Designing an antibody Fv against a carboxymuconolactone decarboxylase family protein

This site mixed charged side chains, nonpolar helix surfaces and loop backbone, so a binder had to cover greasy patches while leaving the polar groups beside them with partners or water. The target was a carboxymuconolactone decarboxylase family protein from Hyphomicrobiales, possibly one domain of it.

Target: MAIDLDRIPSTYLQDYHPEVGDSFKAMRQAIATGPLDYETCEYIVIASFAQAGFEEPLKIHVTRMLNRGTPIANVKHAVEVTLGATTPLFAVVRALRWIDEAVAENAKA

Starting Fv: VH: QVQLQQSGPELVRPGVSVKISCKGSGYTFTDYPIHWVKQSHAKSLEWIGVFYTKYDAPNYNQKFKGRATMTVDKSSSTAYMELARLTSEDSAIYYCARGTDYGRPYYSMDYWGQGTSVTVSS VL: DIVLTQSPASLAVSLGQRATISCRASESVEFWELDYLNWFQQKPGQPPKLLISAASKLQSGVPARFIGSGSGTDFSLNIHPVEEDDTAMYFCQQDTKQPLTFGGGTKLEIK

A model of the two together, with the target as the first chain:
Amino acid sequence: MAIDLDRIPSTYLQDYHPEVGDSFKAMRQAIATGPLDYETCEYIVIASFAQAGFEEPLKIHVTRMLNRGTPIANVKHAVEVTLGATTPLFAVVRALRWIDEAVAENAKA
Amino acid sequence: QVQLQQSGPELVRPGVSVKISCKGSGYTFTDYPIHWVKQSHAKSLEWIGVFYTKYDAPNYNQKFKGRATMTVDKSSSTAYMELARLTSEDSAIYYCARGTDYGRPYYSMDYWGQGTSVTVSS
Amino acid sequence: DIVLTQSPASLAVSLGQRATISCRASESVEFWELDYLNWFQQKPGQPPKLLISAASKLQSGVPARFIGSGSGTDFSLNIHPVEEDDTAMYFCQQDTKQPLTFGGGTKLEIK
Repeated sequence: MAIDLDRIPSTYLQDYHPEVGDSFKAMRQAIATGPLDYETCEYIVIASFAQAGFEEPLKIHVTRMLNRGTPIANVKHAVEVTLGATTPLFAVVRALRWIDEAVAENAKA
Repeated sequence: QVQLQQSGPELVRPGVSVKISCKGSGYTFTDYPIHWVKQSHAKSLEWIGVFYTKYDAPNYNQKFKGRATMTVDKSSSTAYMELARLTSEDSAIYYCARGTDYGRPYYSMDYWGQGTSVTVSS
Repeated sequence: DIVLTQSPASLAVSLGQRATISCRASESVEFWELDYLNWFQQKPGQPPKLLISAASKLQSGVPARFIGSGSGTDFSLNIHPVEEDDTAMYFCQQDTKQPLTFGGGTKLEIK
């Protein structure tokens, strides 16, 4: 199913409570001033969603990376590198399947 | 100083192809994608697509897929866009523009070429 | 495709006054940290010039009298005070979702 950008958590929060939504954006913008480049930061974020089992935010961020031209293989590898550290095999494979679903959904949109 | 220098004006007959060049200088060419944008006489702007120089891959607006071909020669820091089977509807100014640095979250087409006028006459 | 609707199509403003240009998106242009809505100025015979990115972030070398605001689907560009050099076409543009799309443009004239 295609990602509905009007329903992602940050968009919902911005519409519901603008002061809080603005503060969340400001916090994310501040984090982005650090030394790691945008793609590296997004790989870390996606791998963290994979480990936590957060399907919706994982797919949202994967779709954003695809629309910026990031190869799907790079996104998958970011998840794979956590195997054997904190992310067990089933969670890695589950996330890889979610990434495949996001690719298929993005191709239909 | 960042500069995108496009090839000169084209006057062509219907049914032929045109290939426009866009040479980048003053920056690391492979750190930024290159976009192509059409502007018709009605002043409307249409995105043709983007070439991801880092990944050596294009993505096309579906409206132009199959007619537009974007390529890059990294050794000369030059992007190309070829448009096939031209009609009078393709008469327009075509721009290349540098997109966002892959390492930054901000989106901008911050530097644009001077434009290439294509006139398709019968 | 995200449709951007600009209003008005043309605008005449007295020197030193305020010009307000609206851009409404058919879907949210927000993603996590930013609203991916840009503003461009285009003078005759020139390419578009980036004024504002991410709804409100002023591009280097652009005067502070250009102010972008809004979020989600509703955005505006305010120019105050308006100067003679501001006579141009103005476009909003989104890069949240491909294909990237532009508004239809607003012509600003100084009367």

All structures and effects reported here came from computation, and none was measured. Binder residues carry HC or LC for the heavy or light chain, and unmarked residues are the target's. Numbering is sequential along each chain. Each mutant was built on and compared with the template, the best design up to that point.

Against the starting template, LC W32E was predicted to leave a poorer binder. In CDR-L1, LC Trp32 had rested against Phe24, Arg28, Val45 and His61, while the mutant could not be placed with confidence. A small charged side chain was probably a poor substitute for a broad ring there.

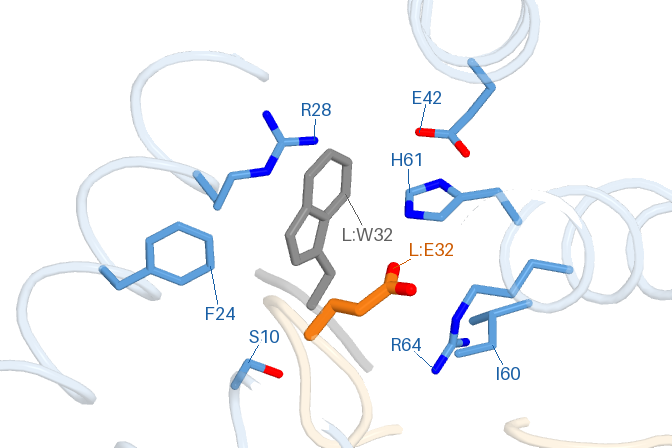
LC W32E near target Phe24, Arg28 and His61, with the old side chain gray, the new one orange and target residues blue. Only one of the repeated predictions is pictured each time, with dashes for its possible hydrogen bonds; only those that persist from model to model count as bonds in the text.

Consider HC Y55S, which greatly worsened predicted binding. HC Tyr55, in CDR-H2, had hydrogen-bonded to Glu39 and lain along Gly69, Thr70 and Pro71. No reliable pose emerged for the mutant, but serine presumably lacked the reach to do either job.

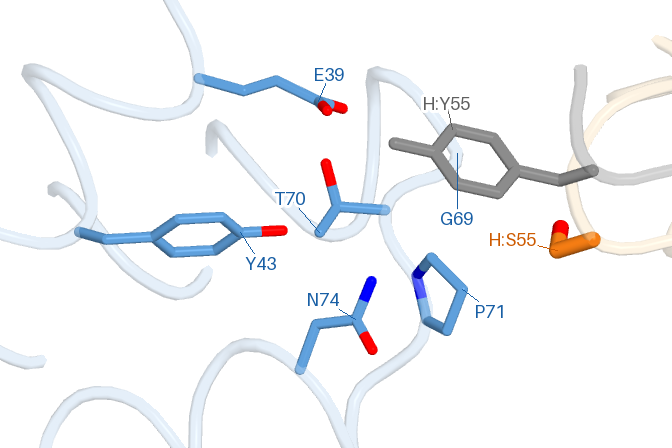
HC Y55S with target Glu39, Gly69, Thr70 and Pro71.

The HC G103Y + LC D35N mutant was computed to bind far less strongly than the template. HC Gly103, in CDR-H3, had formed a backbone-to-backbone hydrogen bond with Tyr38, and LC Asp35 a salt bridge with Lys25. The new pose was uncertain, and this mutant alone could not separate added bulk from lost charge.

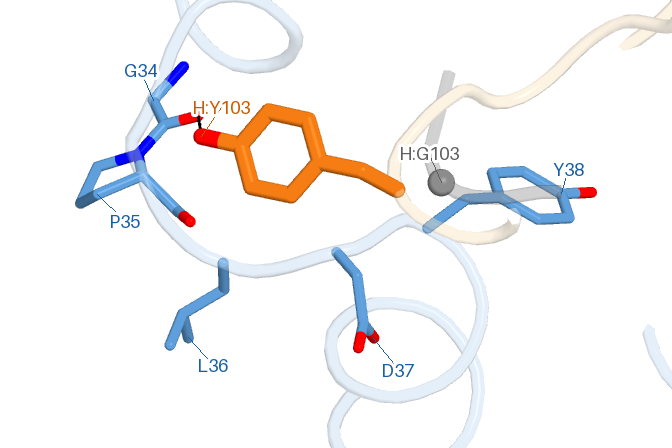
HC G103Y with target Leu36, Asp37 and Tyr38.

With HC R104L, predicted binding went up. Both residues hydrogen-bonded to Arg68 through their backbone. HC Tyr102 gained a backbone bond to Arg68 as well, while LC Ser28 let go of Asp6. Removing a positive charge near a target arginine may have helped the loop settle. This mutant became the template.

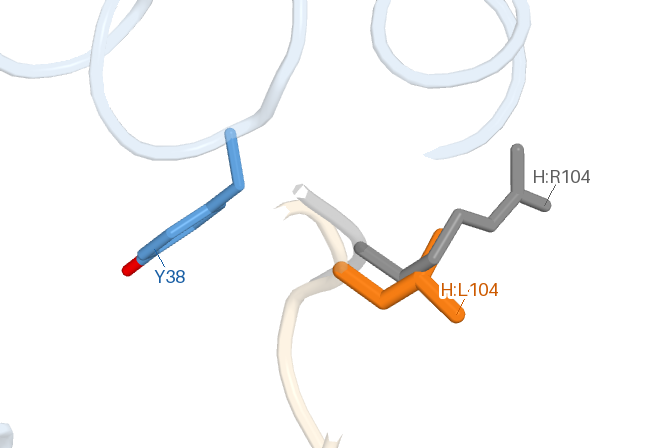
HC R104L beside target Tyr38.

Against that template, HC Y52F was predicted to give a better binder. The tyrosine had hydrogen-bonded to the Asn67 backbone; phenylalanine gave up that bond, kept the contact with Arg68 and Gly69, and leaned on Asn67. The hydroxyl may not have repaid the cost of shedding its water. The mutation was kept.

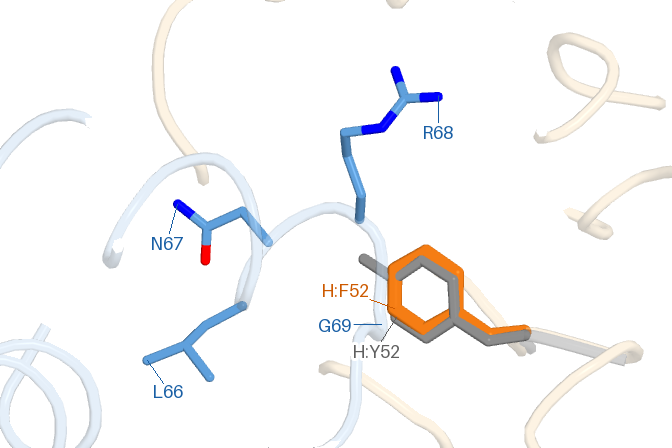
HC Y52F with target Asn67, Arg68 and Gly69.

Next came HC A57N + LC T96N, which improved modelled binding. HC Ala57 had made no lasting contact, whereas asparagine hydrogen-bonded to the Gly69 backbone. In CDR-L3, LC Asn96 kept the threonine's backbone bond to Arg64 and added a side-chain bond. Amides suit such polar partners, though neither mutation could be credited alone. Both were carried forward.

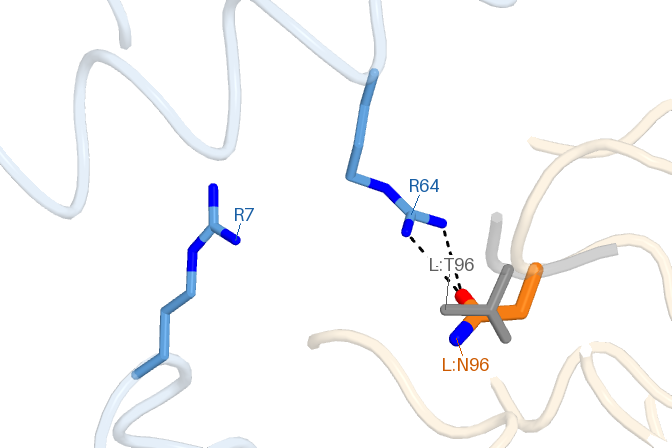
LC T96N with target Arg7 and Arg64.

The HC G103K mutant was expected to bind about as strongly as the template. Lysine preserved the backbone bond with Tyr38 and lay against Asp37 without forming a salt bridge, while LC Glu30 regained an earlier salt bridge with Lys25. These additions brought no clear benefit, and the template stayed.

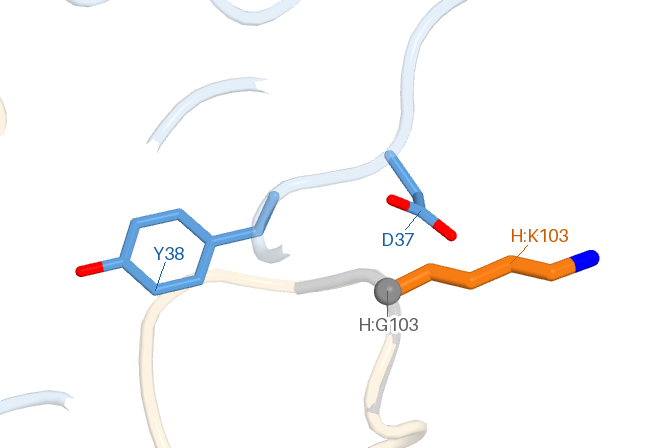
HC G103K with target Asp37 and Tyr38.

With HC G103Y alone, predicted binding stayed about level. Tyrosine kept the Tyr38 bond, covered Leu36 and Asp37 and hydrogen-bonded to the Gly34 backbone; LC Glu30 again paired with Lys25. The mutation was not kept. Its tolerance here pointed to LC D35N as the likelier cause of the earlier double mutant's loss, although the templates differed.

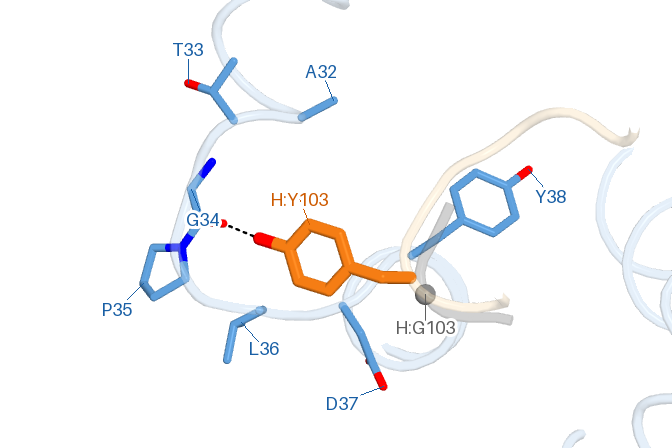
HC G103Y with target Gly34, Leu36, Asp37 and Tyr38.

Against the template, HC Y107Q + LC F31S + LC E33F + LC Y36F was predicted to make a poorer binder. HC Gln107 lost the tyrosine's packing and hydrogen bond with Arg68. LC Phe31 had nestled among Ile8, Ile60, His61 and Arg64, but serine only grazed Ile60 and Arg64. LC residue 33 moved from Arg28 and Gln29 to Ser10, Phe24 and Lys25, and LC Phe36 sat closer against Arg64. The new contacts apparently did not make up for two lost rings, but the blame could not be divided.

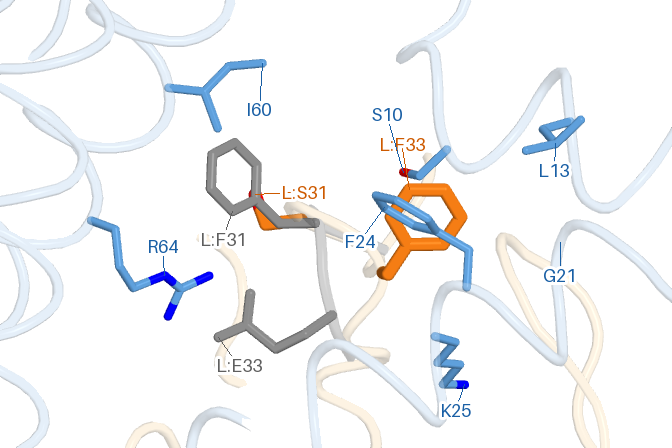
LC E33F and LC F31S, with the old binder overlaid on the new pose, near target Phe24, Lys25, Ile60 and Arg64.

Consider HC Y55H + HC Y102H + LC F31D + LC W32F, which sharply worsened computed binding. HC His55 preserved the tyrosine's contacts, but HC His102 left Arg68 for Leu36 and Asp37. LC Asp31 traded its packing for a salt bridge with Arg64, and LC Phe32 reached only Phe49 and Pro57. The pose shifted, bringing HC Asp101 near the like-charged Asp37. Lost nonpolar contact in CDR-L1 was one plausible cause among several.

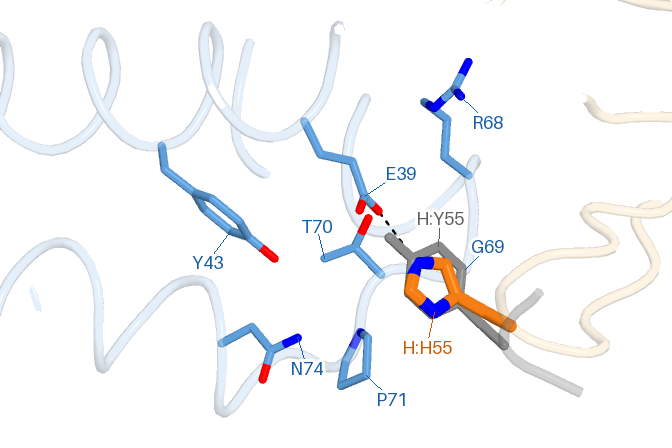
HC Y55H with target Glu39, Gly69, Thr70 and Pro71.

The LC W32D mutant was modelled as binding less strongly than the template. Aspartate formed a salt bridge with Arg28, but sat near the negative Glu42 and gave up the tryptophan's packing against Phe24, Arg28, Val45, Phe49 and His61. As with glutamate, an acid seemed unable to replace that ring.

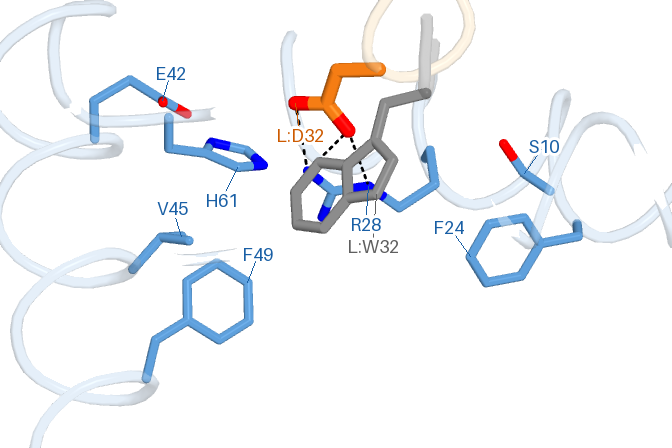
LC W32D with target Phe24, Arg28, Glu42, Val45, Phe49 and His61.

With HC G103K + HC Y106S + HC Y107L + LC Q59E, predicted binding rose. HC Lys103 again met Asp37 and Tyr38, and HC residue 106 only brushed Arg68 before and after. HC Leu107 still lay against Arg68 but lost the tyrosine's hydrogen bond, and LC residue 59, in CDR-L2, made no steady contact in either form. The contacts did not explain the gain. Since HC G103K alone had been neutral, the other mutations or the combination probably mattered. All four entered the template.

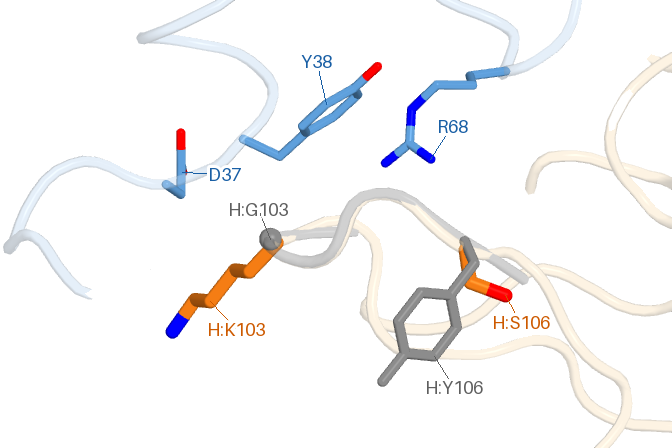
HC G103K and HC Y106S with target Asp37, Tyr38 and Arg68.

Against this template, LC L100Y was predicted to leave the binder essentially unchanged. The CDR-L3 leucine had no stable contact, and tyrosine just reached Asn67, probably too lightly to matter. It was not adopted.

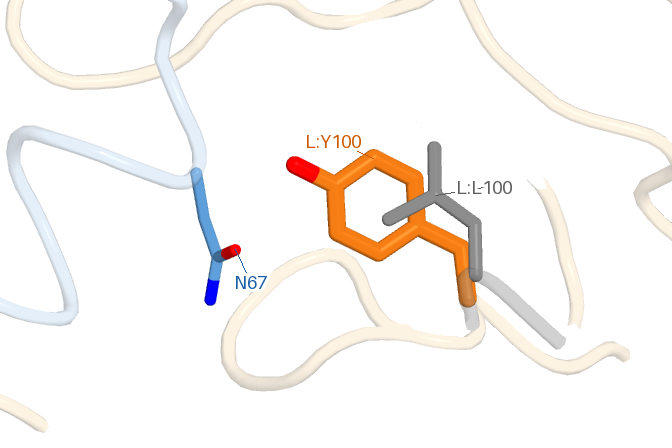
LC L100Y beside target Asn67.

Then came LC W32D on the newer template, where it worsened predicted binding. Once more the ring's packing gave way to an Arg28 salt bridge with Glu42 close by, and LC Phe31 also lost touch with Ile8. The intervening mutations had evidently not made the tryptophan dispensable.

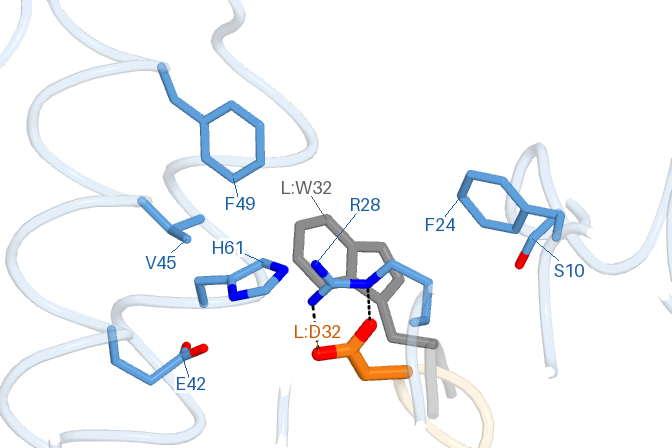
LC W32D with target Phe24, Arg28, Glu42 and His61.

The LC F31V mutant was expected to bind much less strongly than the template. Valine touched only Arg64, losing Ile8, Ile60 and His61, although LC Tyr36 now also leaned on Arg64. Being nonpolar was apparently not enough without the ring's size and shape.

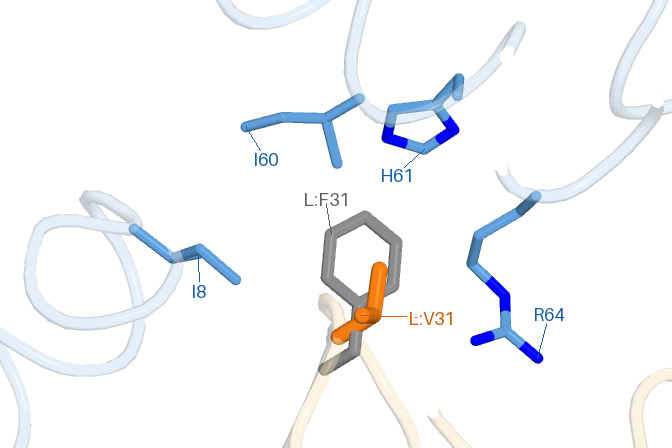
LC F31V with target Ile8, Ile60, His61 and Arg64.

With HC F52S + HC K54S + HC Y55N + LC D35S, computed binding fell steeply. The three HC positions lost their hold on Glu39 and the stretch from Arg68 to Pro71, including the salt bridge from HC Lys54 to Glu39. LC Ser35 only skimmed Lys25. The pose moved, and the backbone bonds from HC residues 102 to 104 disappeared. Small polar side chains probably could not replace two rings and two salt bridges at once.

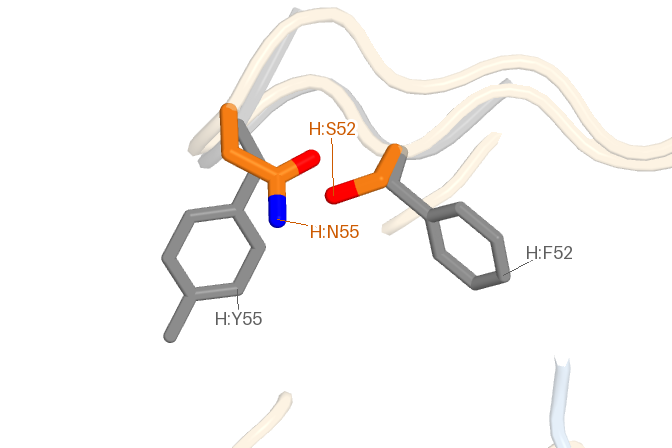
HC Y55N and HC F52S, with the old binder overlaid on the new pose and no target residue near enough to draw.

The best design overall carried HC Y52F + HC A57N + HC G103K + HC R104L + HC Y106S + HC Y107L + LC Q59E + LC T96N. It was predicted to bind far better than the starting Fv, with a confidently modelled interface.

Final Fv: VH: QVQLQQSGPELVRPGVSVKISCKGSGYTFTDYPIHWVKQSHAKSLEWIGVFFTKYDNPNYNQKFKGRATMTVDKSSSTAYMELARLTSEDSAIYYCARGTDYKLPSLSMDYWGQGTSVTVSS VL: DIVLTQSPASLAVSLGQRATISCRASESVEFWELDYLNWFQQKPGQPPKLLISAASKLESGVPARFIGSGSGTDFSLNIHPVEEDDTAMYFCQQDNKQPLTFGGGTKLEIK

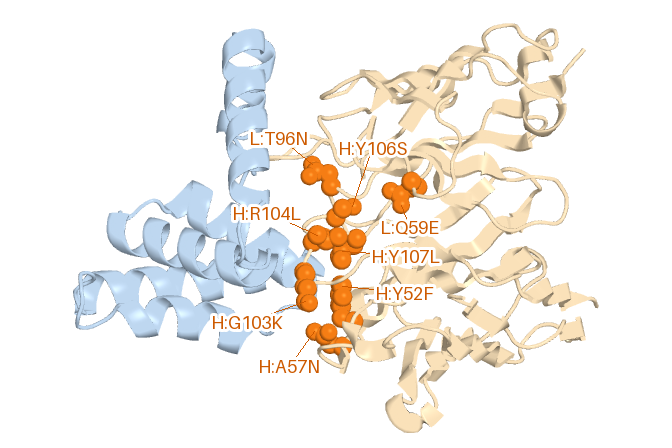
The whole final complex, with the target pale blue, the binder pale orange and side chains that differ from the start as orange spheres.

The predictions favored large aromatic side chains at three positions: phenylalanine at LC 31 against Ile8, Ile60, His61 and Arg64; tryptophan at LC 32 against Phe24, Arg28, Val45, Phe49 and His61; and tyrosine at HC 55, bonding to Glu39 while covering Gly69 to Pro71. Near Arg68 they favored phenylalanine over tyrosine at HC 52 and leucine over arginine at HC 104. CDR-H3 bonded to Tyr38 and Arg68 through its backbone, and HC 103 accepted glycine, lysine or tyrosine.

Less direct evidence supported asparagines at HC 57 and LC 96, tested only together, and keeping the salt bridges from LC Asp35 to Lys25 and HC Lys54 to Glu39. Above all, the predictions argued against shrinking the three aromatic anchors or trading their packing for an acid, even one that found an arginine to pair with.